# A nanobody against a clostridial TIGR04076 family protein

The starting design was a nanobody (VHH) of 124 residues, modelled with its CDR2 and CDR3 loops against a patch of strand and loop on a TIGR04076 family protein from Clostridia. Every structure and outcome here is a prediction model's reading of the interface, and none was measured at the bench.

Target sequence: MKKVSITVLRKQMYEDFAKQFLTDGIQLCDFFELGDRFLYEGGAVMPEGFCPWAWIDIYCSVSGLSAGATHTPWQKRDGVSVVCCTDGIRPVTFLLEAEEE

Starting nanobody: QVKLEESGGGSVQTGGSLRLTCAASGRFSDDGMMGWFRQAPGKEREFVSGILLEFGDTGYADSVKGRFTISRDNAKNTVDLQMNSLKPEDTAIYYCAATQEFGNIKKAEYYDYWGQGTQVTVSS

Predicted starting complex, target first:
Amino acid sequence: MKKVSITVLRKQMYEDFAKQFLTDGIQLCDFFELGDRFLYEGGAVMPEGFCPWAWIDIYCSVSGLSAGATHTPWQKRDGVSVVCCTDGIRPVTFLLEAEEE
Amino acid sequence: QVKLEESGGGSVQTGGSLRLTCAASGRFSDDGMMGWFRQAPGKEREFVSGILLEFGDTGYADSVKGRFTISRDNAKNTVDLQMNSLKPEDTAIYYCAATQEFGNIKKAEYYDYWGQGTQVTVSS
């Protein structure tokens, strides 16, 4: 089983949905910051300091990469995946990278 | 090693604009992050803006959002900070910082390379 790094690449807000559905003044996700990096070390254990909501959303992808899942030729290379949390208005996007053993 | 040089600092009146440039020399890759920090007299150094080099995504301190824009020129290995609508509170020494690893973009401890700083003075 491979370790998987998780990097915060992007925080977004869909402004039209935010205007329609969120309280005024709500900001981007403040749990994560761009460049944050976490390491999955196996055993279905959430990395220290990770968000439990986002963990539920991405764990299947993390676990798949840890077990050697591949997505070529649909993706340009194996061992990588880009995923996000399920916040439909303020999503956080993560880069997943499986280590080489 | 990587060397960083800032340019473009100076004096300007409130409401004015300045453009800072940070040039990286040496062996520098697209991995990691570059950013700008500033330190006002008697204050601690604070994050201003940063960019994930490979991906281009940017972050800003709340105090500069909407007024400052960070951008990168991949061909010249430079990162610019366009500073508009300047206020006296923006007066500080501005430092360029870089690293070839990921970490919290807002935290100075994740940056390995630092420029000497350039003074920005905003008069009322």
């Amino acid at each position: 089983m491979k370790k998987v790094s998780i990097t915060v690449l992007r925080k977004q807000m869909y402004e039209d949905f935010a205007k329609q559905f969120l309280t005024d003044g709500i900001q981007l996700c403040d749990f994560f910051e761009l460049g944050d990096r976490f390491l999955y070390e196996g055993g279905a254990v959430m990395p220290e300091g990770f968000c439990p909501w986002a963990w539920i959303d991405i764990y299947c992808s993390v676990s798949g990469l840890s077990a050697g899942a591949t997505h070529t030729p649909w993706q340009k290379r194996d061992g990588v995946s880009v995923v996000c949390c399920t916040d439909g208005i303020r999503p956080v996007t993560f880069l997943l990278e499986a280590e080489e053993e | 090693q990587v060397k960083l040089e800032e340019s473009g600092g100076g004096s300007v009146q409130t409401g004015g604009s300045l453009r800072l440039t940070c040039a990286a020399s040496g062996r520098f890759s697209d991995d990691g992050m570059m950013g700008w920090f500033r330190q006002a007299p008697g204050k601690e150094r604070e994050f201003v803006s940063g960019i994930l080099l490979e991906f281009g995504d940017t972050g800003y301190a709340d105090s500069v959002k909407g007024r400052f824009t960070i951008s990168r020129d991949n061909a010249k290995n430079t990162v610019d900070l366009q500073m508009n609508s300047l206020k006296p509170e923006d007066t500080a020494i501005y430092y360029c910082a870089a690293t070839q690893e990921f970490g919290n973009i807002k935290k100075a401890e994740y940056y390995d390379y630092w420029g000497q700083g350039t003074q920005v003075t905003v008069s009322s």

Residues are numbered sequentially along each chain, not by an antibody scheme. In CDR2, Leu52 rested against target Leu9 and Leu34, Phe55 lay on target Leu9 and Leu95, and Asp57 formed a salt bridge with target Arg10. In CDR3, Phe102 covered target Thr7 and Arg37, while Gly103 and Ile105 made backbone-to-backbone hydrogen bonds with target Gly35 and Leu34, respectively. Ile105 also leaned on Leu34. Binder Asn104 and Lys106 both met target Glu33, the lysine through a salt bridge.

Each step was made on the working design, the best so far, and compared with it.

## Around target Glu33 and Leu9

Step 1 made the edit Lys106→Ser, and computed binding went down. The lysine had lain along target Glu33 and paired with its charge, whereas the serine variant could not be placed reliably on the target. Serine is short and neutral, so losing the salt bridge is a likely cause. Lys106 stayed.

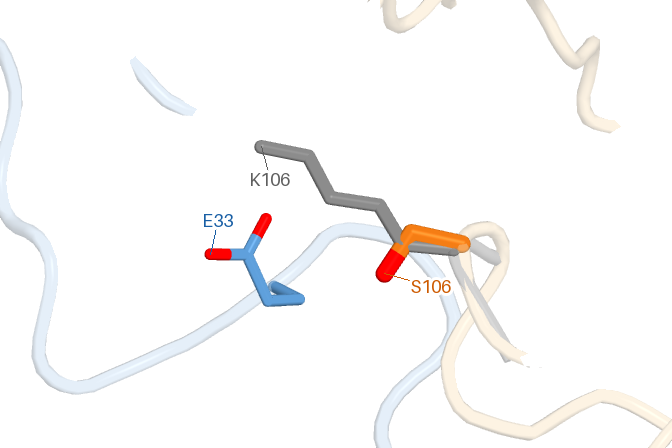
Lys106→Ser beside target Glu33, with the old side chain in gray, the new one in orange and the target in blue. The close-ups each come from a single predicted structure, whose polar contacts are dashed; only those that persist from model to model count as bonds in the text.

Step 2 combined Leu52→Ala, Phe55→Lys, Gly103→Ala and Lys106→Leu, which together were expected to hurt badly. The model found no dependable arrangement for the complex. The set shortened one hydrophobic side chain on target Leu9, put a charge in place of another, added a methyl group by target Gly35 and removed the charge facing Glu33. Any of these could have contributed, and all were dropped.

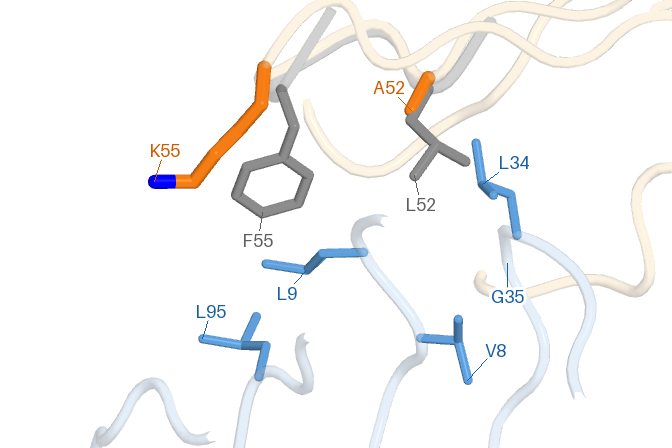
Phe55→Lys and Leu52→Ala, overlaid on the earlier pose, with target Val8, Leu9, Leu34, Gly35 and Leu95.

In step 3, Phe55→Tyr, Thr58→Ser, Gly103→Ala and Lys106→Arg sent computed binding sharply down. These edits were chemically mild: position 55 stayed aromatic, 106 stayed positive, and Thr58 had only grazed target Leu34. Even so, the variant's placement was uncertain, and it was set aside. It shared Gly103→Ala with step 2, which raised a suspicion without isolating that edit.

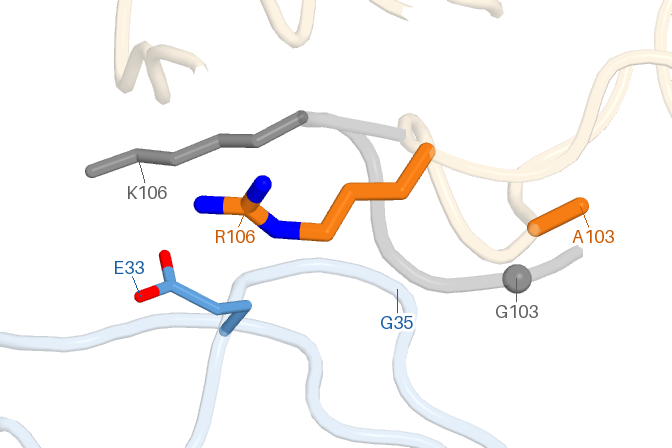
Lys106→Arg and Gly103→Ala with target Glu33 and Gly35.

## CDR1 and the surface by target Thr7, Gly35 and Arg37

Step 4 brought Asp31→Ile, Gly32→Lys, Phe55→Val and Phe102→Tyr, and computed binding went up by a large margin. The two CDR1 positions had no consistent target contact before or after. Val55 only brushed target Leu9 and Arg10, where phenylalanine had rested on Leu9 and Leu95. Tyr102 kept an aromatic ring on target Thr7 and Arg37, adding a hydroxyl that may suit those polar neighbours.

These contacts did not explain so large a gain, and no single edit could be credited. A bulky ring at 55 was evidently dispensable in this combination. All four edits entered the working design.

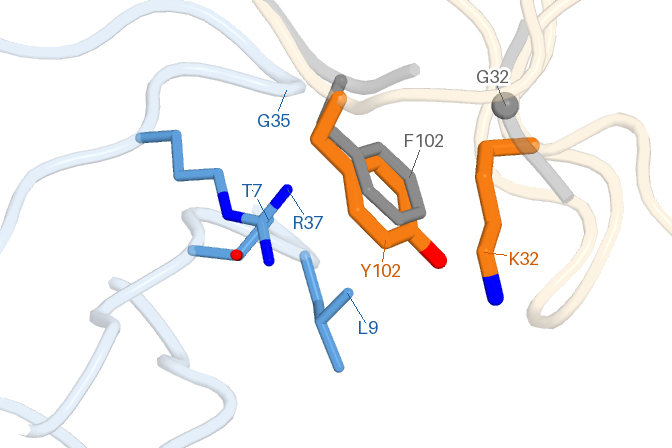
Phe102→Tyr and Gly32→Lys with target Thr7, Leu9, Gly35 and Arg37.

Step 5 tried Gly103→Glu alone, and it was expected to hurt. The backbone hydrogen bond to target Gly35 survived, so the contacts gave no direct reason. Glycine can adopt backbone angles and fit spaces that other residues cannot, and one of those abilities may have mattered here. The glycine was kept.

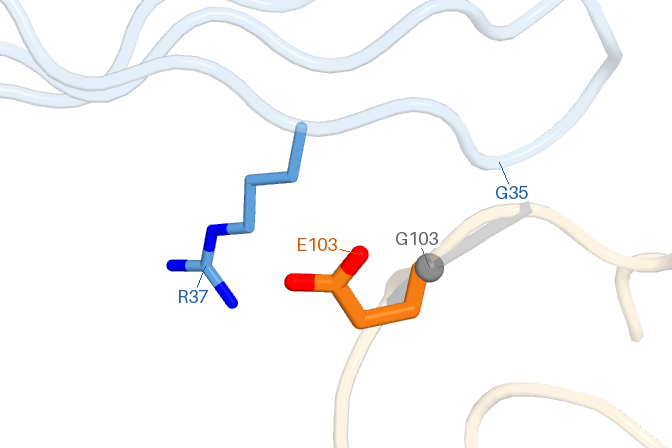
Gly103→Glu with target Gly35 and Arg37.

## The CDR3 stretch along target Leu34

With Val55→Pro, Gly59→Arg, Tyr102→Ser and Ile105→Val in step 6, computed binding fell steeply. No trustworthy pose emerged. Val55 and Gly59 had made only glancing contacts, though proline and arginine could each have disturbed CDR2. Serine removed the ring from target Thr7 and Arg37, and valine offered less surface to target Leu34. The causes could not be separated, and the working design stood.

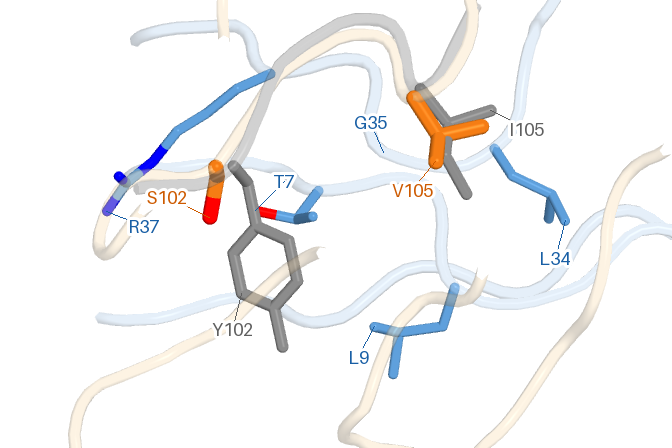
Tyr102→Ser and Ile105→Val, superimposed on the earlier pose, with target Thr7, Leu9, Leu34, Gly35 and Arg37.

Step 7 rewrote a continuous stretch with Tyr102→Ile, Gly103→Lys, Asn104→Arg and Ile105→Met, a set expected to hurt greatly. In the working design, Asn104 touched target Glu33 and hydrogen-bonded to Asp36, flanked by the two residues that paired with the target's backbone. Positive charges might have seemed suited to those acids, but the model could not settle the variant on the target. Long, flexible side chains may have upset the close fit of the loop. None was retained.

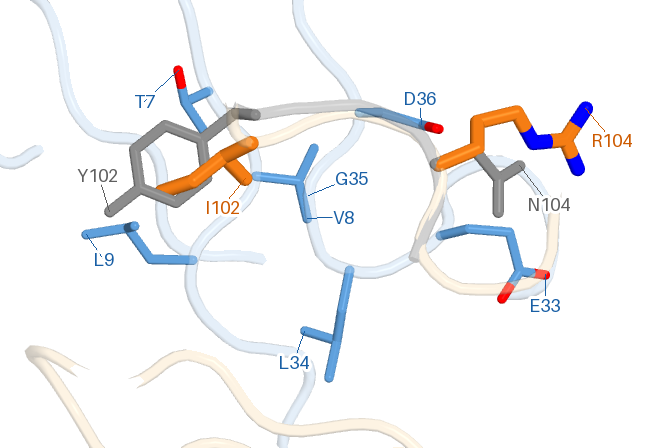
Asn104→Arg and Tyr102→Ile, set on the earlier pose, with target Thr7, Val8, Leu9, Glu33, Leu34, Gly35 and Asp36.

Step 8 introduced Asp57→Lys, Tyr102→Arg, Asn104→Tyr and Ile105→Val, and computed binding again went far down. With the pose uncertain, only the old contacts could guide interpretation. Lys57 would have faced target Arg10 and Arg102 would have faced target Arg37, making repulsion plausible at both. The asparagine by target Asp36 and some of the bulk on Leu34 were also gone. The variant was discarded.

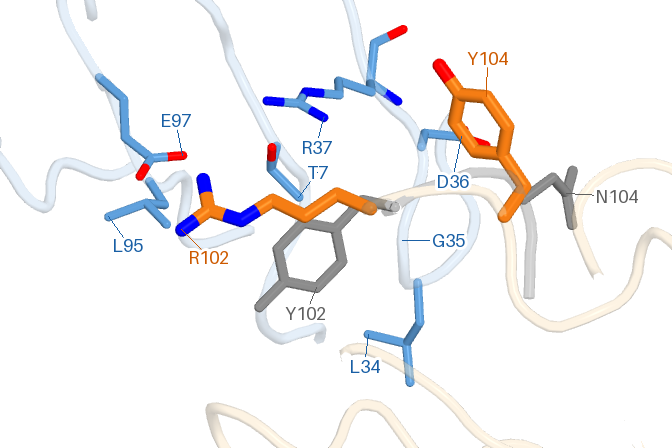
Asn104→Tyr and Tyr102→Arg, overlaid on the earlier pose, with target Thr7, Leu34, Gly35, Asp36, Arg37, Leu95 and Glu97.

Step 9 was the single edit Ile105→Ala, expected to hurt substantially. Alanine kept the backbone hydrogen bond and still touched target Leu34, and binder Val55 now sat more firmly against target Leu9. A methyl group covers much less of a leucine than isoleucine does, however, so the loss probably reflected poorer hydrophobic burial. Ile105 remained.

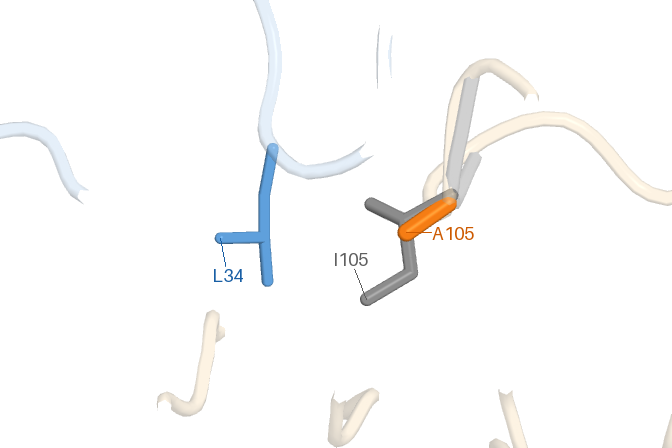
Ile105→Ala against target Leu34.

Step 10 joined Val55→Ile, Asp57→Glu, Tyr102→Gly and Gly103→Asp, and computed binding dropped heavily. The complex had no well-defined arrangement. The CDR2 edits lengthened the side chains near target Leu9 and Arg10 while preserving their character. The CDR3 edits were more drastic, stripping the ring from target Thr7 and Arg37 and putting an acid by Gly35. They were the likelier culprits, though this was not tested separately, and nothing was carried forward.

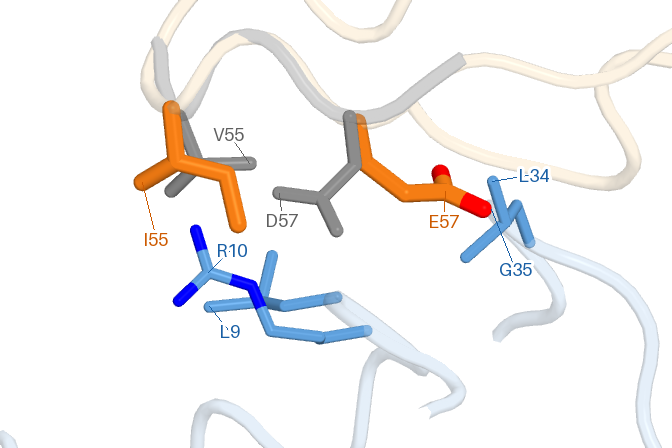
Asp57→Glu and Val55→Ile, placed on the earlier pose, with target Leu9, Arg10, Leu34 and Gly35.

In step 11, Gly103→Leu by itself took computed binding a long way down. Glycine had bonded to the backbone of target Gly35, while the leucine variant gave no reliable pose. As an acidic and a hydrophobic replacement had now both fared poorly, limited room or backbone strain seemed a better explanation than charge. Gly103 was left in place.

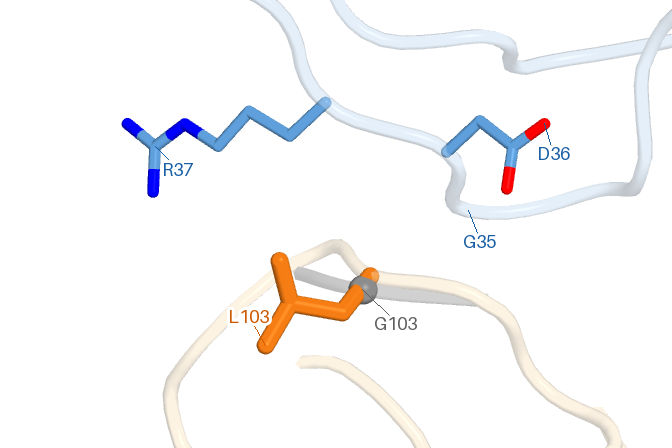
Gly103→Leu, superimposed on the earlier pose, with target Gly35, Asp36 and Arg37.

## The two loops around target Glu33 to Gly35

Step 12 made the CDR2 edit Gly59→Asp, and computed binding went up. Glycine had been in slight contact with target Leu34, and the aspartate lay close to target Glu33. Two neighbouring negative charges would normally be unfavourable, so this contact did not account for the gain. Replacing glycine might have steadied the binder's backbone, but that was conjecture. Asp59 joined the working design.

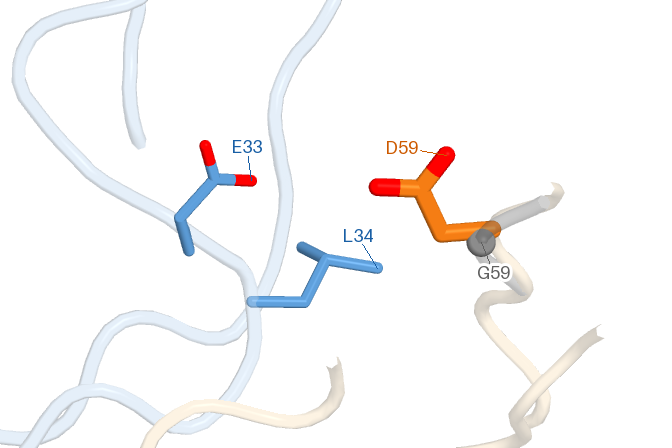
Gly59→Asp with target Glu33 and Leu34.

Step 13 repeated Gly103→Leu with Asp59 present, and the edit was expected to hurt severely. This time the variant had a definable pose and retained the backbone hydrogen bond to target Gly35. Keeping that bond was therefore not enough to make leucine acceptable, and the edit was not adopted.

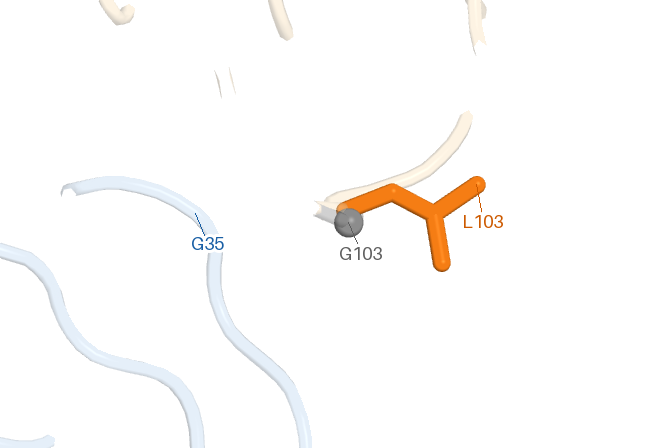
Gly103→Leu next to target Gly35.

Gly103→Arg followed in step 14 and brought computed binding down. The bond to target Gly35 persisted, but the arginine gained no salt bridge, even with target Asp36 next along the chain. Both signs of charge had now lost to glycine, consistent with a cost for having a side chain here at all. The working design was unchanged.

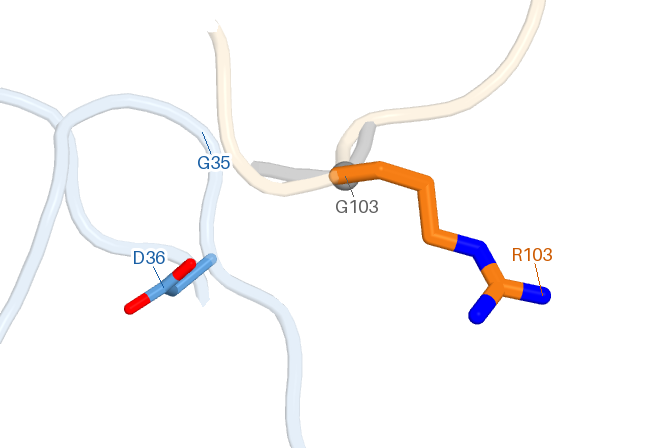
Gly103→Arg with target Gly35 and Asp36.

Step 15 combined Asp57→Glu, Asp59→Gly, Gly103→Ala and Lys106→Arg, which were expected to hurt. Glu57 kept the salt bridge with target Arg10 and also reached Leu34, Arg106 kept the bridge with Glu33, and Ala103 still bonded to Gly35. Gly59 returned to skimming target Leu34. With the main contacts intact, the decline could have come from undoing step 12, from replacing Gly103 or from the altered shapes of the charged side chains. The set was dropped.

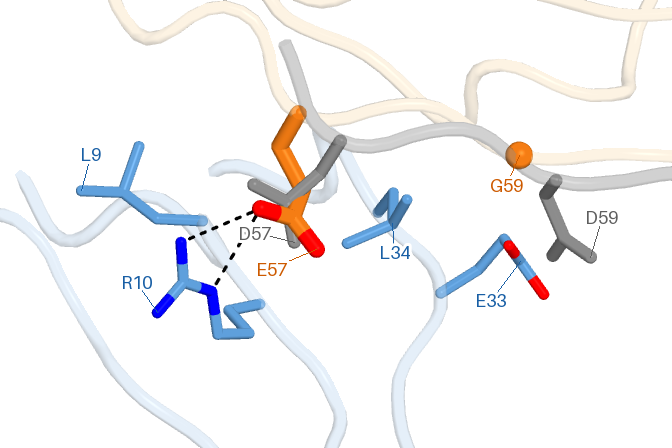
Asp57→Glu and Asp59→Gly with target Leu9, Arg10, Glu33 and Leu34.

Under Asp57→Pro, Gly103→Thr, Asn104→Val and Ile105→Val in step 16, computed binding went down markedly. The model could not position this variant with confidence. Proline removed the charge that paired with target Arg10. The other edits put three consecutive β-branched residues along target Glu33 to Gly35, which may have restricted the loop's shape. None was kept.

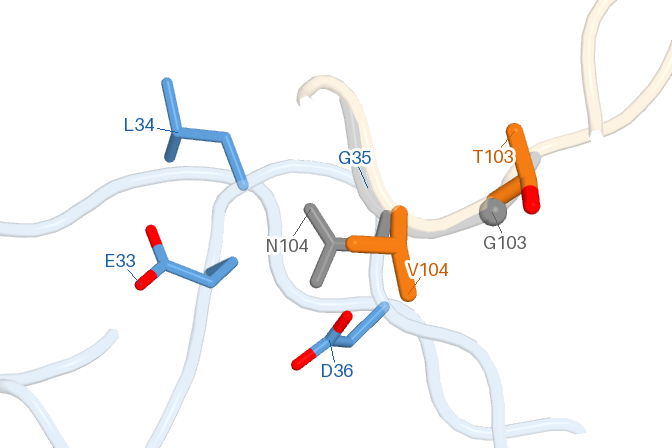
Asn104→Val and Gly103→Thr, overlaid on the earlier pose, with target Glu33, Leu34, Gly35 and Asp36.

Step 17 isolated Gly103→Thr, which was expected to hurt, though less than the whole preceding set. The backbone bond to target Gly35 held. Even a modest polar side chain thus did worse than glycine, suggesting again a constraint of space or backbone geometry. Glycine stayed.

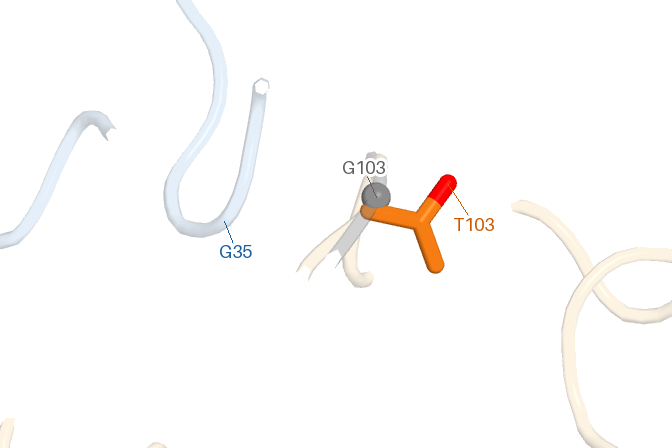
Gly103→Thr beside target Gly35.

## The contact at target Arg10

Step 18 made the edit Asp57→Asn, and computed binding went down sharply. Aspartate had lain against target Arg10 and formed a salt bridge with it. Asparagine instead hydrogen-bonded to the backbone of target Leu9. The two side chains are almost the same size, so the loss pointed to the negative charge, which a neutral hydrogen bond apparently could not replace. Asp57 was retained.

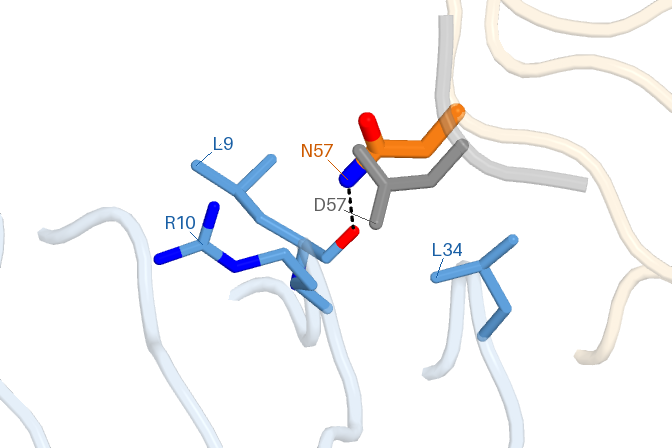
Asp57→Asn with target Leu9, Arg10 and Leu34.

## The whole interface

The best design overall came from step 12 and carried Asp31→Ile, Gly32→Lys, Phe55→Val, Gly59→Asp and Phe102→Tyr.

Final nanobody: QVKLEESGGGSVQTGGSLRLTCAASGRFSDIKMMGWFRQAPGKEREFVSGILLEVGDTDYADSVKGRFTISRDNAKNTVDLQMNSLKPEDTAIYYCAATQEYGNIKKAEYYDYWGQGTQVTVSS

Its computed binding was far above that of the start, although the predicted interface was only moderately confident. It kept the salt bridges to target Arg10 and Glu33 and both backbone hydrogen bonds. Binder Leu52 rested on target Leu9, Tyr102 spread across target Thr7, Gly35 and Arg37, and the unedited Glu101 formed a salt bridge with Arg37.

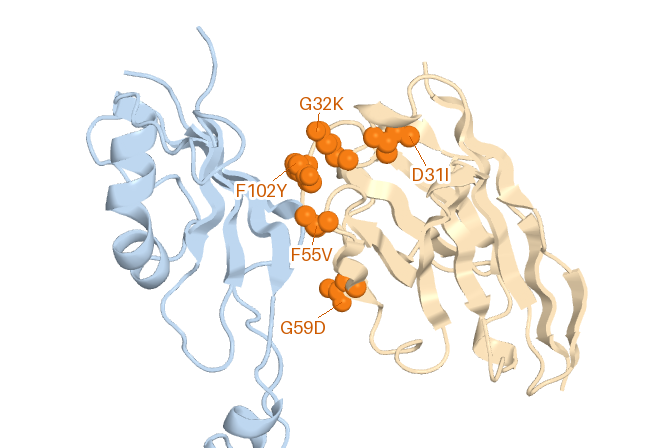
The final complex, with the target in pale blue, the binder in pale orange and side chains that differ from the start as orange spheres.

For this target, the predictions favored a CDR3 paired with the backbone of Leu34 and Gly35, with opposite charges meeting Arg10 and Glu33. Single edits supported an acid at binder position 57, glycine at 103, a substantial hydrophobic side chain such as isoleucine at 105, and a positive residue at 106. They also favored aspartate over glycine at 59, for reasons the contacts left unclear. Leucine at 52, an aromatic ring at 102 and asparagine at 104 belonged to the best design, but were only ever changed alongside other residues.

The predictions argued against neutralizing either of those two salt bridges, shrinking the side chain on target Leu34, or adding a side chain at binder position 103, even when its backbone hydrogen bond survived.